Designing a nanobody against a VOC domain protein

The target is a VOC domain-containing protein from Actinomycetes, possibly one domain of a longer chain. Its binding site combines a helix near the C-terminus with neighbouring strands and loops.

Target sequence: MTTSAMPPDVSGFGRVTQIAWVTDDLDATEAMLSAVFGVKKWTRIPDVHFGPETCTYRGAPADFTATIALSYLDDMQLELILPVSGTSIYTEFLERNSAGLHHVCVEPPDLDVALDHATSQGMEVVQDGVMPGGMRFAYLSAPAAALPYMELVFVPPEIRAFYDYIKNEQA

Starting nanobody: DVQLQESGGGLVQAGGSLRLSCAASGSVSSFSAMGWWRQAPGKEREFVARITRDGDIKLADSVKGRFTISIDSAENTLALQMNRLKPEDTAVYYCFALGNFFYWGQGTQVTVSS

Structure prediction before any mutation:
């Protein structure tokens, strides 16, 4: 055999595709990560609303807003999250910590199957929803195991195309 | 809720020209960037061109010198002027806009016959 016999998604969750930070100073965090990683550009999506119609925060309808900044280091997406208004796992994070590394993200081949598996193993979905364009996300927590949040996402083709645009801005 | 609508696609002979337009339901000046990309049958989609609100232009190497991207403020449209078309330019062309979210059009077919 000239290649691995296993597919890239050996965990059933897929590969880690994103590393994300929560910050209270987006300009400073962008500047530092740009200097450290050599990232050339950040794309900001200001005032993204996670509303009660499609999003949940700890079992209740969500109502929070955040500014998202995205960039790429090769194939790894870098995400910065600046909470703007409302309560979320991001505001919880800043209440307990200084700004810092918040989660990793995976893109499982079947989001619902992956969520069922993770919850059967004792992880808890603490924030989830559907965003414009049909992107789905879910944050899993396992605090007794001292794990970071894990985000599981489904990325539809139009959002994939936007991610390819962001990646192309680095070239 | 932003809607983008492409127009200007069609069939053209190699060496010919086409002008694509993308109309937006809001002011085109409100987006931080607008642009075009394309997808040929059996191929991955590829970047074509984008223009930022500040007027910074990026073009794919394969179209430099042949394609021009611009904003037409009077008509409130994004335009792509495509000159010296080649059969390799055959694709569905999609408009995109980056504002408070990202937005895509439905695409318009461009076919360049040899």
């Amino acid at each position: 055999m000239t290649t691995s016999a296993m597919p890239p998604d050996v965990s059933g969750f897929g590969r880690v595709t994103q590393i994300a930070w929560v910050t209270d100073d987006l300009d400073a965090t962008e500047a530092m990560l740009s200097a450290v990683f050599g990232v050339k550009k950040w794309t900001r999506i200001p005032d993204v609303h996670f509303g009660p119609e499609t999003c949940t925060y700890r079992g209740a309808p969500a109502d929070f807003t955040a500014t998202i900044a995205l960039s790429y280091l090769d194939d790894m997406q870098l995400e910065l999250i600046l909470p703007v208004s409302g309560t979320s796992i991001y505001t919880e994070f800043l209440e307990r910590n200084s700004a810092g590394l918040h989660h990793v993200c995976v893109e499982p081949p079947d989001l619902d199957v992956a969520l069922d598996h993770a919850t059967s193993q004792g992880m808890e979905v603490v924030q989830d929803g559907v965003m414009p364009g049909g992107m789905r996300f879910a944050y899993l927590s396992a605090p007794a195991a001292a794990l970071p949040y894990m985000e599981l996402v489904f990325v539809p083709p139009e959002i994939r195309a936007f991610y390819d645009y962001i990646k192309n801005e680095q070239a | 809720d932003v809607q983008l609508q492409e127009s200007g696609g069609g069939l053209v002979q190699a060496g010919g020209s086409l002008r694509l337009s993308c109309a937006a339901s809001g002011s085109v000046s409100s987006f931080s960037a607008m642009g075009w990309w394309r997808q040929a049958p059996g191929k991955e989609r590829e970047f074509v061109a984008r223009i930022t609100r500040d007027g910074d232009i990026k073009l794919a190497d394969s179209v430099k010198g042949r394609f021009t991207i611009s904003i037409d403020s009077a008509e409130n449209t994004l335009a792509l002027q495509m000159n010296r078309l080649k059969p390799e330019d055959t694709a569905v062309y999609y408009c995109f806009a980056l504002g408070n979210f990202f937005y895509w059009g439905q695409g318009t077919q461009v076919t360049v016959s040899s």

All structures and binding effects here are computed, not measured. Numbering runs sequentially along each chain, without an antibody scheme. Mutations are always in the binder, and the baseline is the best design so far.

1. True or false: R50K, K58P and L98G together barely change binding. Result: False; predicted binding deteriorates sharply. In the baseline, CDR2's R50 pairs with target E169, K58 hydrogen-bonds to the backbone of target N168, and CDR3's L98 rests against target F162. Proline cannot donate that bond and glycine offers no side chain, but the variant has no reliable pose and the cause is unresolved.

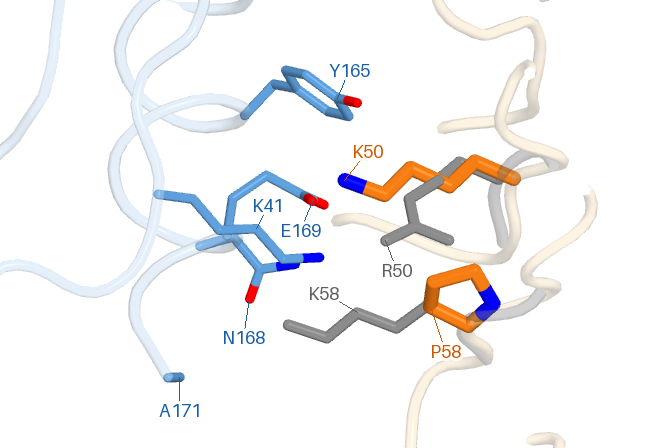
R50K and K58P overlaid on the baseline pose near target K41, Y165, N168 and E169, with old side chains gray, new ones orange and target residues blue. In every panel, a dashed line is a polar contact in that particular model; the description keeps to bonds found in a majority of the models.

2. Do R50H, K58I and F102W make the nanobody bind better? Result: No, it is predicted to bind far worse. Both CDR2 side chains shorten, while CDR3's F102, which lies against target F162, grows. The model cannot place this variant confidently, and no mutation can be singled out.

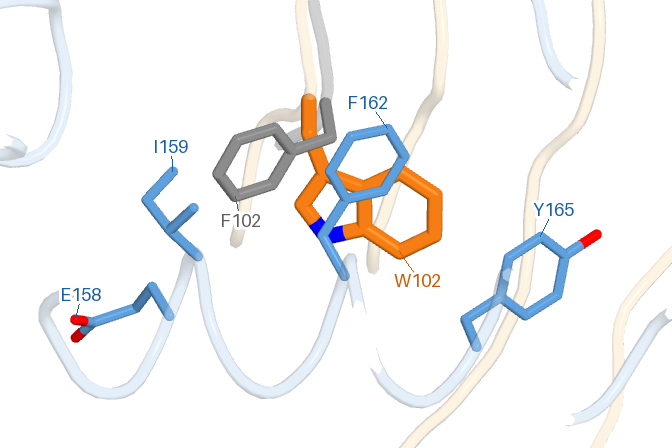
F102W near target E158, I159, F162 and Y165.

3. Does F102Y represent an improvement? Result: No, a large predicted regression. Tyrosine meets target F162 just as phenylalanine does, so the contacts do not explain the loss. The added hydroxyl may lack a partner in this setting.

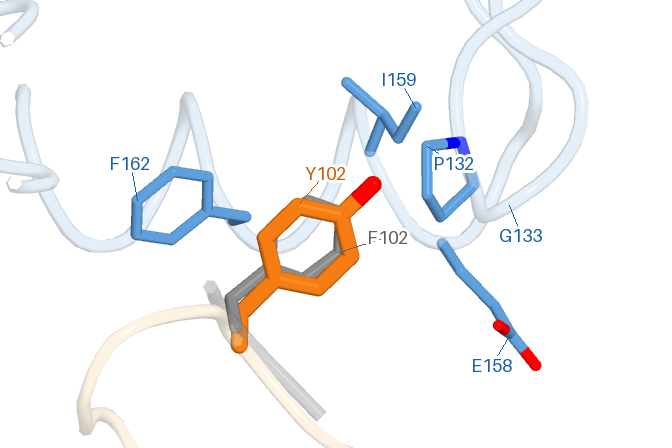
F102Y near target P132, I159 and F162.

4. Suppose F101W is present. Does the nanobody become a poorer binder? Result: No, a better one by prediction. In CDR3, F101 contacts only target P132, whereas tryptophan also reaches I45 and V48. The larger ring probably covers more of this hydrophobic patch. F101W joins the baseline.

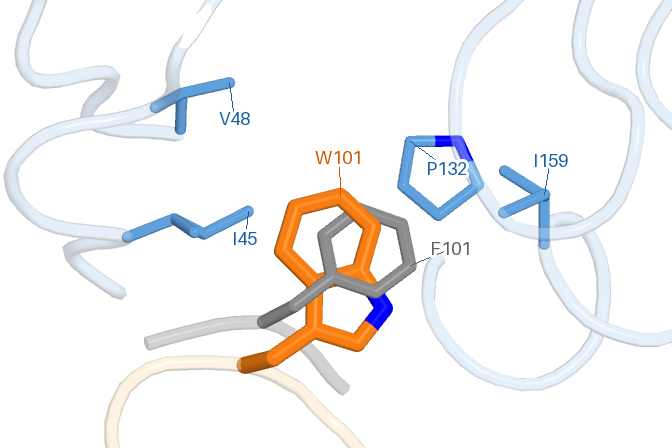
F101W near target I45, V48, P132 and I159.

5. Is binding enhanced by N100V? Result: No, predicted binding is diminished. Asparagine and valine at this CDR3 position both merely graze target I45 and P46, leaving the loss unexplained. A branched side chain might suit the loop's shape less well.

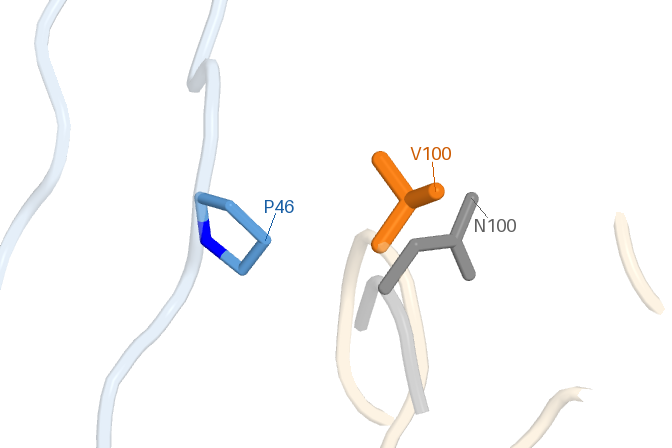
N100V near target P46.

6. How do F96R, W101Y and F102L change binding? Result: They severely erode predicted binding. These CDR3 positions normally cover target Y165, the P132 patch, and I159 and F162, respectively. Adding a charge while shrinking two side chains plausibly disrupts that packing, though no dependable pose emerges.

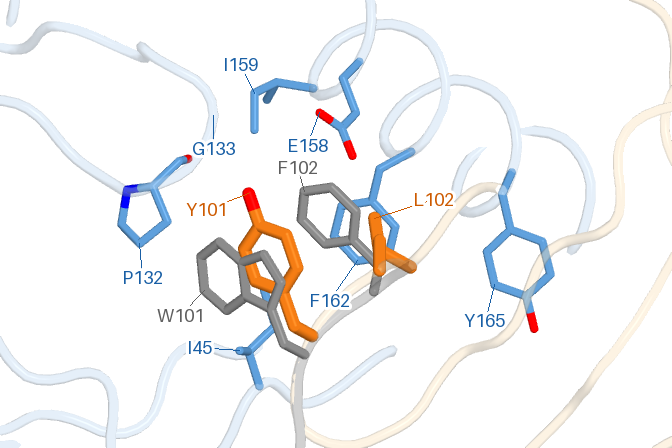
F102L and W101Y overlaid on the baseline pose near target I45, P132, I159 and F162.

7. True or false: D56N with F102M changes binding very little. Result: False; computed binding falls steeply. CDR2's residue 56 loses its charge and a faint contact with target K41. Methionine at 102 keeps target F162 but trades I159 for Y165. Either change could be responsible.

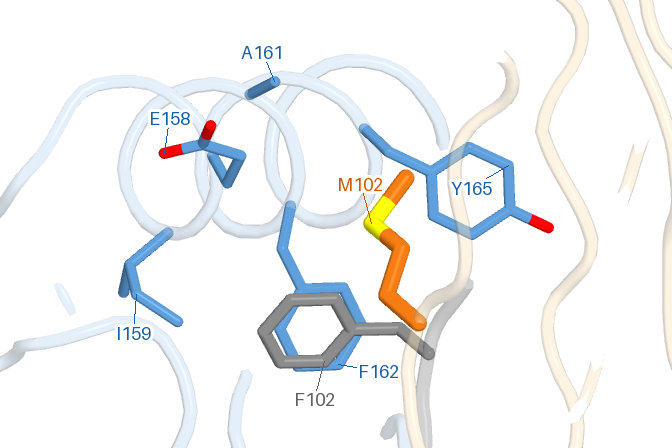
F102M near target I159, F162 and Y165.

8. Does F102L alone make binding better? Result: No, it is predicted to be worse. Leucine retains target I159 and F162, but other contacts shift. Binder W101 gains I159 and a hydrogen bond to P132's backbone while losing I45; framework R45 gains target A161, and F47 loses N168. The gains apparently fall short of the losses.

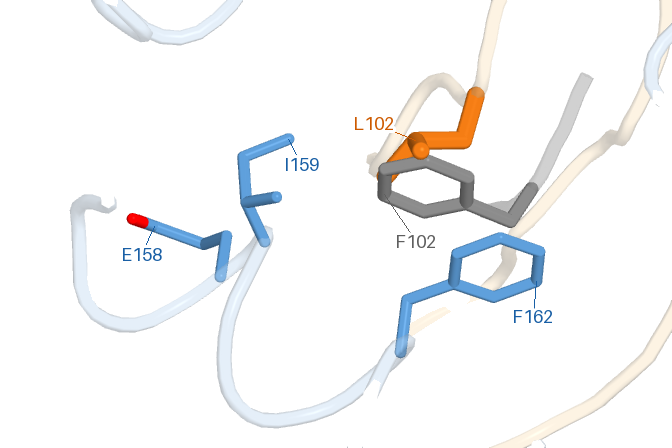
F102L near target E158, I159 and F162.

9. Do R50W, W101L and F102I amount to an improvement? Result: No, a major computed regression. A bulky ring replaces the arginine paired with target E169, and two aromatics on the hydrophobic surface become smaller aliphatics. Without a trustworthy pose, crowding and lost packing both remain possible.

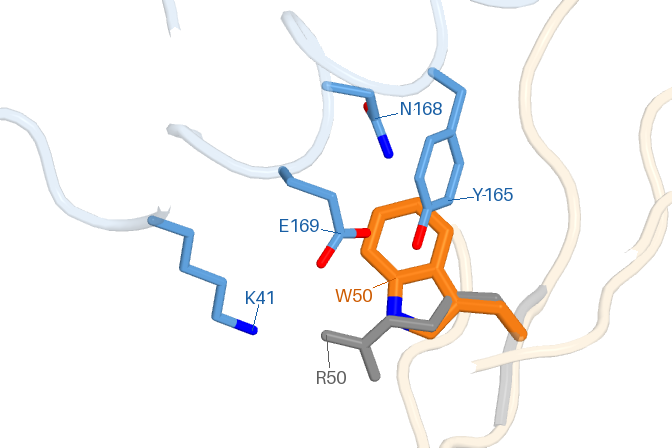
R50W overlaid on the baseline pose near target K41, Y165, N168 and E169.

10. Suppose A33V, R50A and F102L are present. Is this a poorer binder? Result: No, a better one in the model. Residue 50 gives up its salt bridge to target E169 but escapes the like charge of K41. A50, CDR1's V33 and framework F47 now pack around target Y165, while binder F96 leaves it. L102 keeps target I159 and F162, and W101 bonds to P132's backbone. Since F102L alone is unfavorable, the reshaping around Y165 is the likelier benefit. All three mutations carry forward.

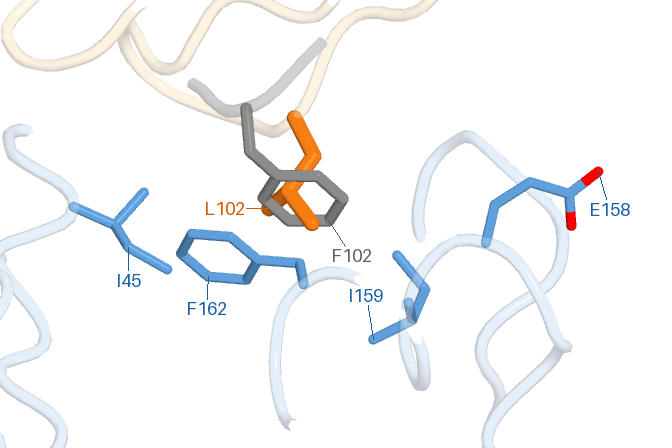
F102L near target I45, I159 and F162.

11. Is binding enhanced by K58H? Result: No, it is essentially unaltered in the prediction. The hydrogen bond to target N168's backbone gives way to bonds with K41 and E169, seemingly an even exchange. The baseline keeps K58.

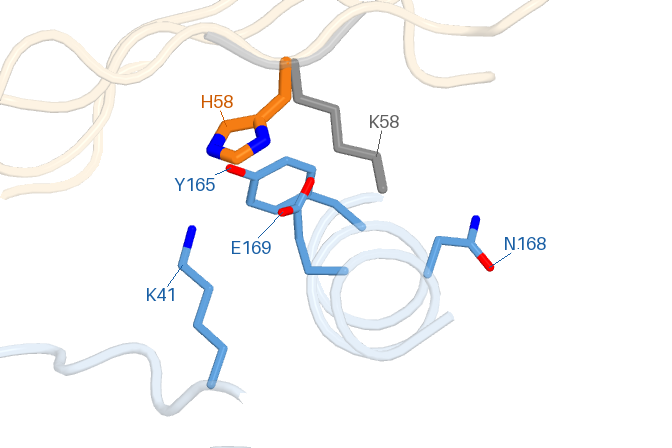
K58H near target K41, N168 and E169.

12. How does W101F change binding? Result: It greatly weakens predicted binding, and the pose becomes uncertain. Tryptophan here contacts target V48, M131, P132, M135 and I159 and hydrogen-bonds to P132's backbone. Phenylalanine is smaller and lacks the ring NH, so it probably sacrifices both packing and the bond.

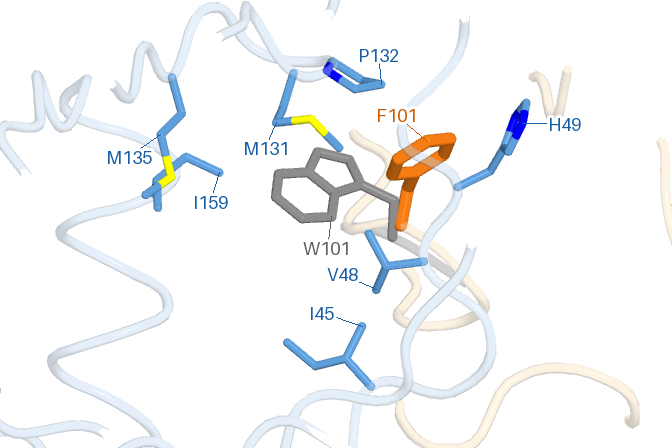
W101F near target V48, M131, P132, M135 and I159.

13. True or false: K58R, G99R and N100L leave binding much the same. Result: False; modelled binding deteriorates greatly. K58 supplies the bond to target N168, while binder G99 and N100 skim the target around I45 and P46. No convincing pose remains to show which replacement is harmful.

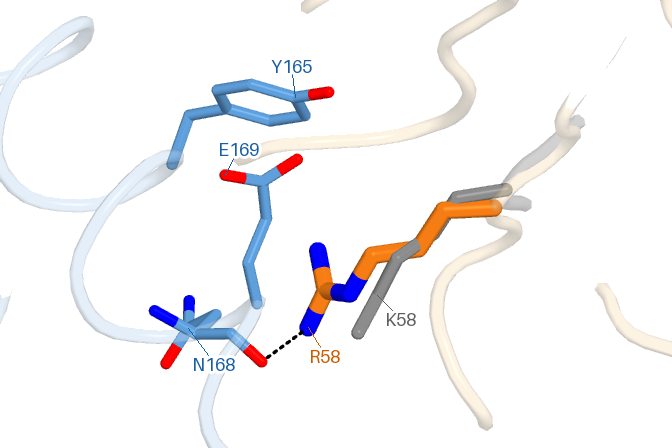
K58R near target Y165, N168 and E169.

14. Do D56K and G99R make binding better? Result: No, predicted binding stays about the same. Residue 56 has no lasting target contact either way, and arginine at 99 only brushes target I45 and P46, as glycine does. This hints that G99R alone does not explain the previous loss. Neither mutation is kept.

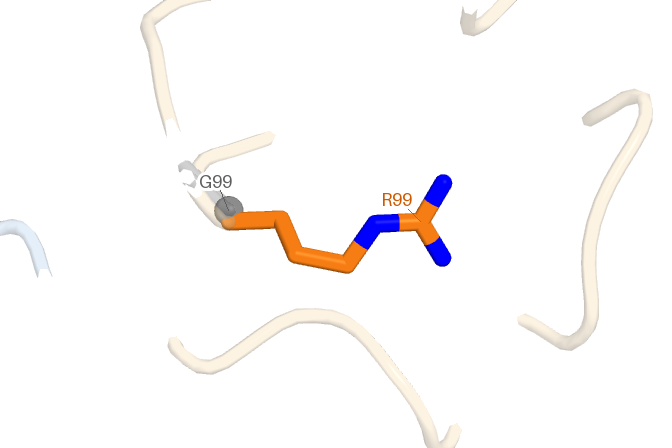
G99R, with no target residue close enough to be drawn.

15. Do S32K, F96W and N100Y represent an improvement? Result: No, a steep predicted regression. CDR1's S32 sits near target R44, where lysine could be repelled. Larger rings may crowd target F162 at position 96, or the I45–V48 stretch at position 100. With the pose uncertain, these remain guesses.

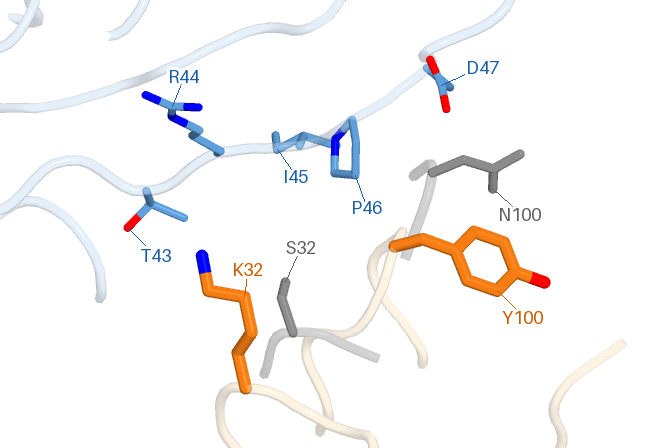
N100Y and S32K near target R44, I45, P46 and D47.

16. Suppose L98K, G99A and L102Q are present. Is this a poorer binder? Result: Yes, a far poorer one by prediction. The two leucines cover target I45, I159 and F162. Charged or polar groups are probably costly to bury there, although the pose is unreliable and G99A may contribute.

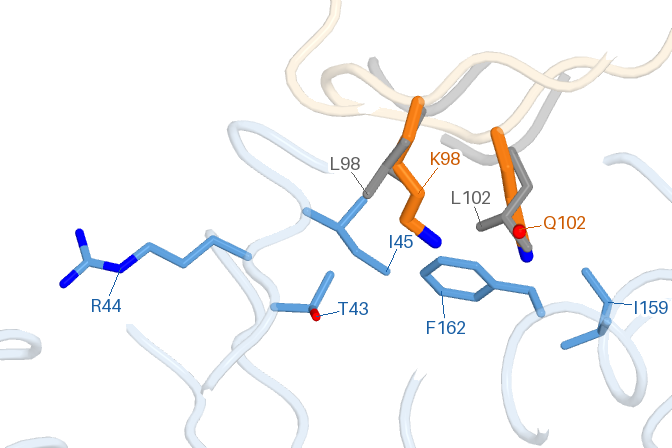
L102Q and L98K overlaid on the baseline pose near target I45, I159 and F162.

17. Is binding enhanced by R53S with L102Y? Result: Yes, predicted binding is enhanced. CDR2's residue 53 makes no stable target contact before or after. Y102 keeps target I159 and F162, adds I45 and Y163, and hydrogen-bonds to Y163. Framework W37 gains target F162, while W104 loses A161. Unlike in variant 3, the hydroxyl has a partner, perhaps because intervening mutations change the fit, though R53S may also help. Both are kept.

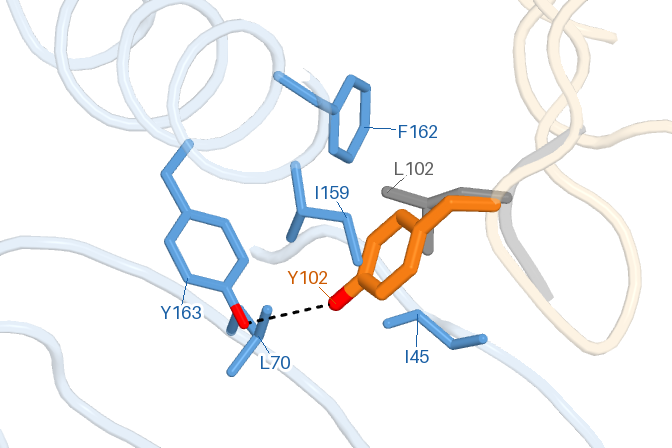
L102Y near target I45, L70, I159, F162 and Y163.

Variant 17 is the best design overall, carrying A33V, R50A, R53S, F101W and F102Y. It has a confidently modelled interface and is predicted to bind far better than the starting nanobody.

Final nanobody: DVQLQESGGGLVQAGGSLRLSCAASGSVSSFSVMGWWRQAPGKEREFVAAITSDGDIKLADSVKGRFTISIDSAENTLALQMNRLKPEDTAVYYCFALGNWYYWGQGTQVTVSS

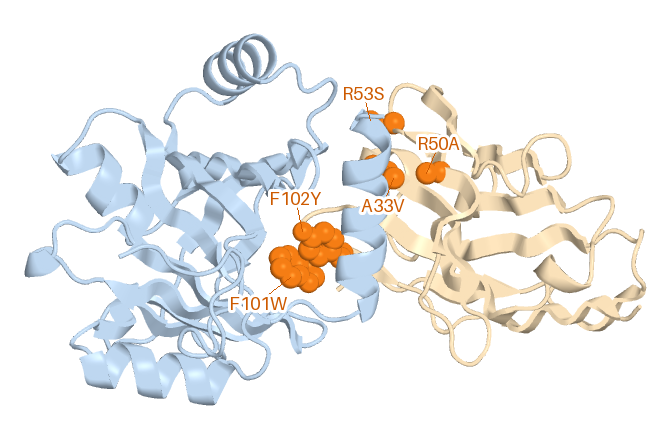
The final complex, with the target pale blue, the binder pale orange and side chains that differ from the start as orange spheres.

The predictions favor a mostly hydrophobic interface with a few well-placed hydrogen bonds. The clearest preference is tryptophan at binder position 101, covering target V48, M131, P132 and M135 and bonding to P132's backbone. Binder F96, L98 and Y102 surround target F162, with tyrosine favored only in the setting where it reaches Y163. Small nonpolar residues at binder positions 33 and 50 join framework W37 and F47 around target Y165, and the salt bridge to E169 is dispensable. Position 58 accepts lysine or histidine as a polar contact.

The predictions argue against shrinking W101, replacing N100 with valine and, less certainly, putting charged or polar replacements at 96 and 98 or glutamine at 102. Added positive charge at the peripheral positions 56 and 99 brings no predicted gain.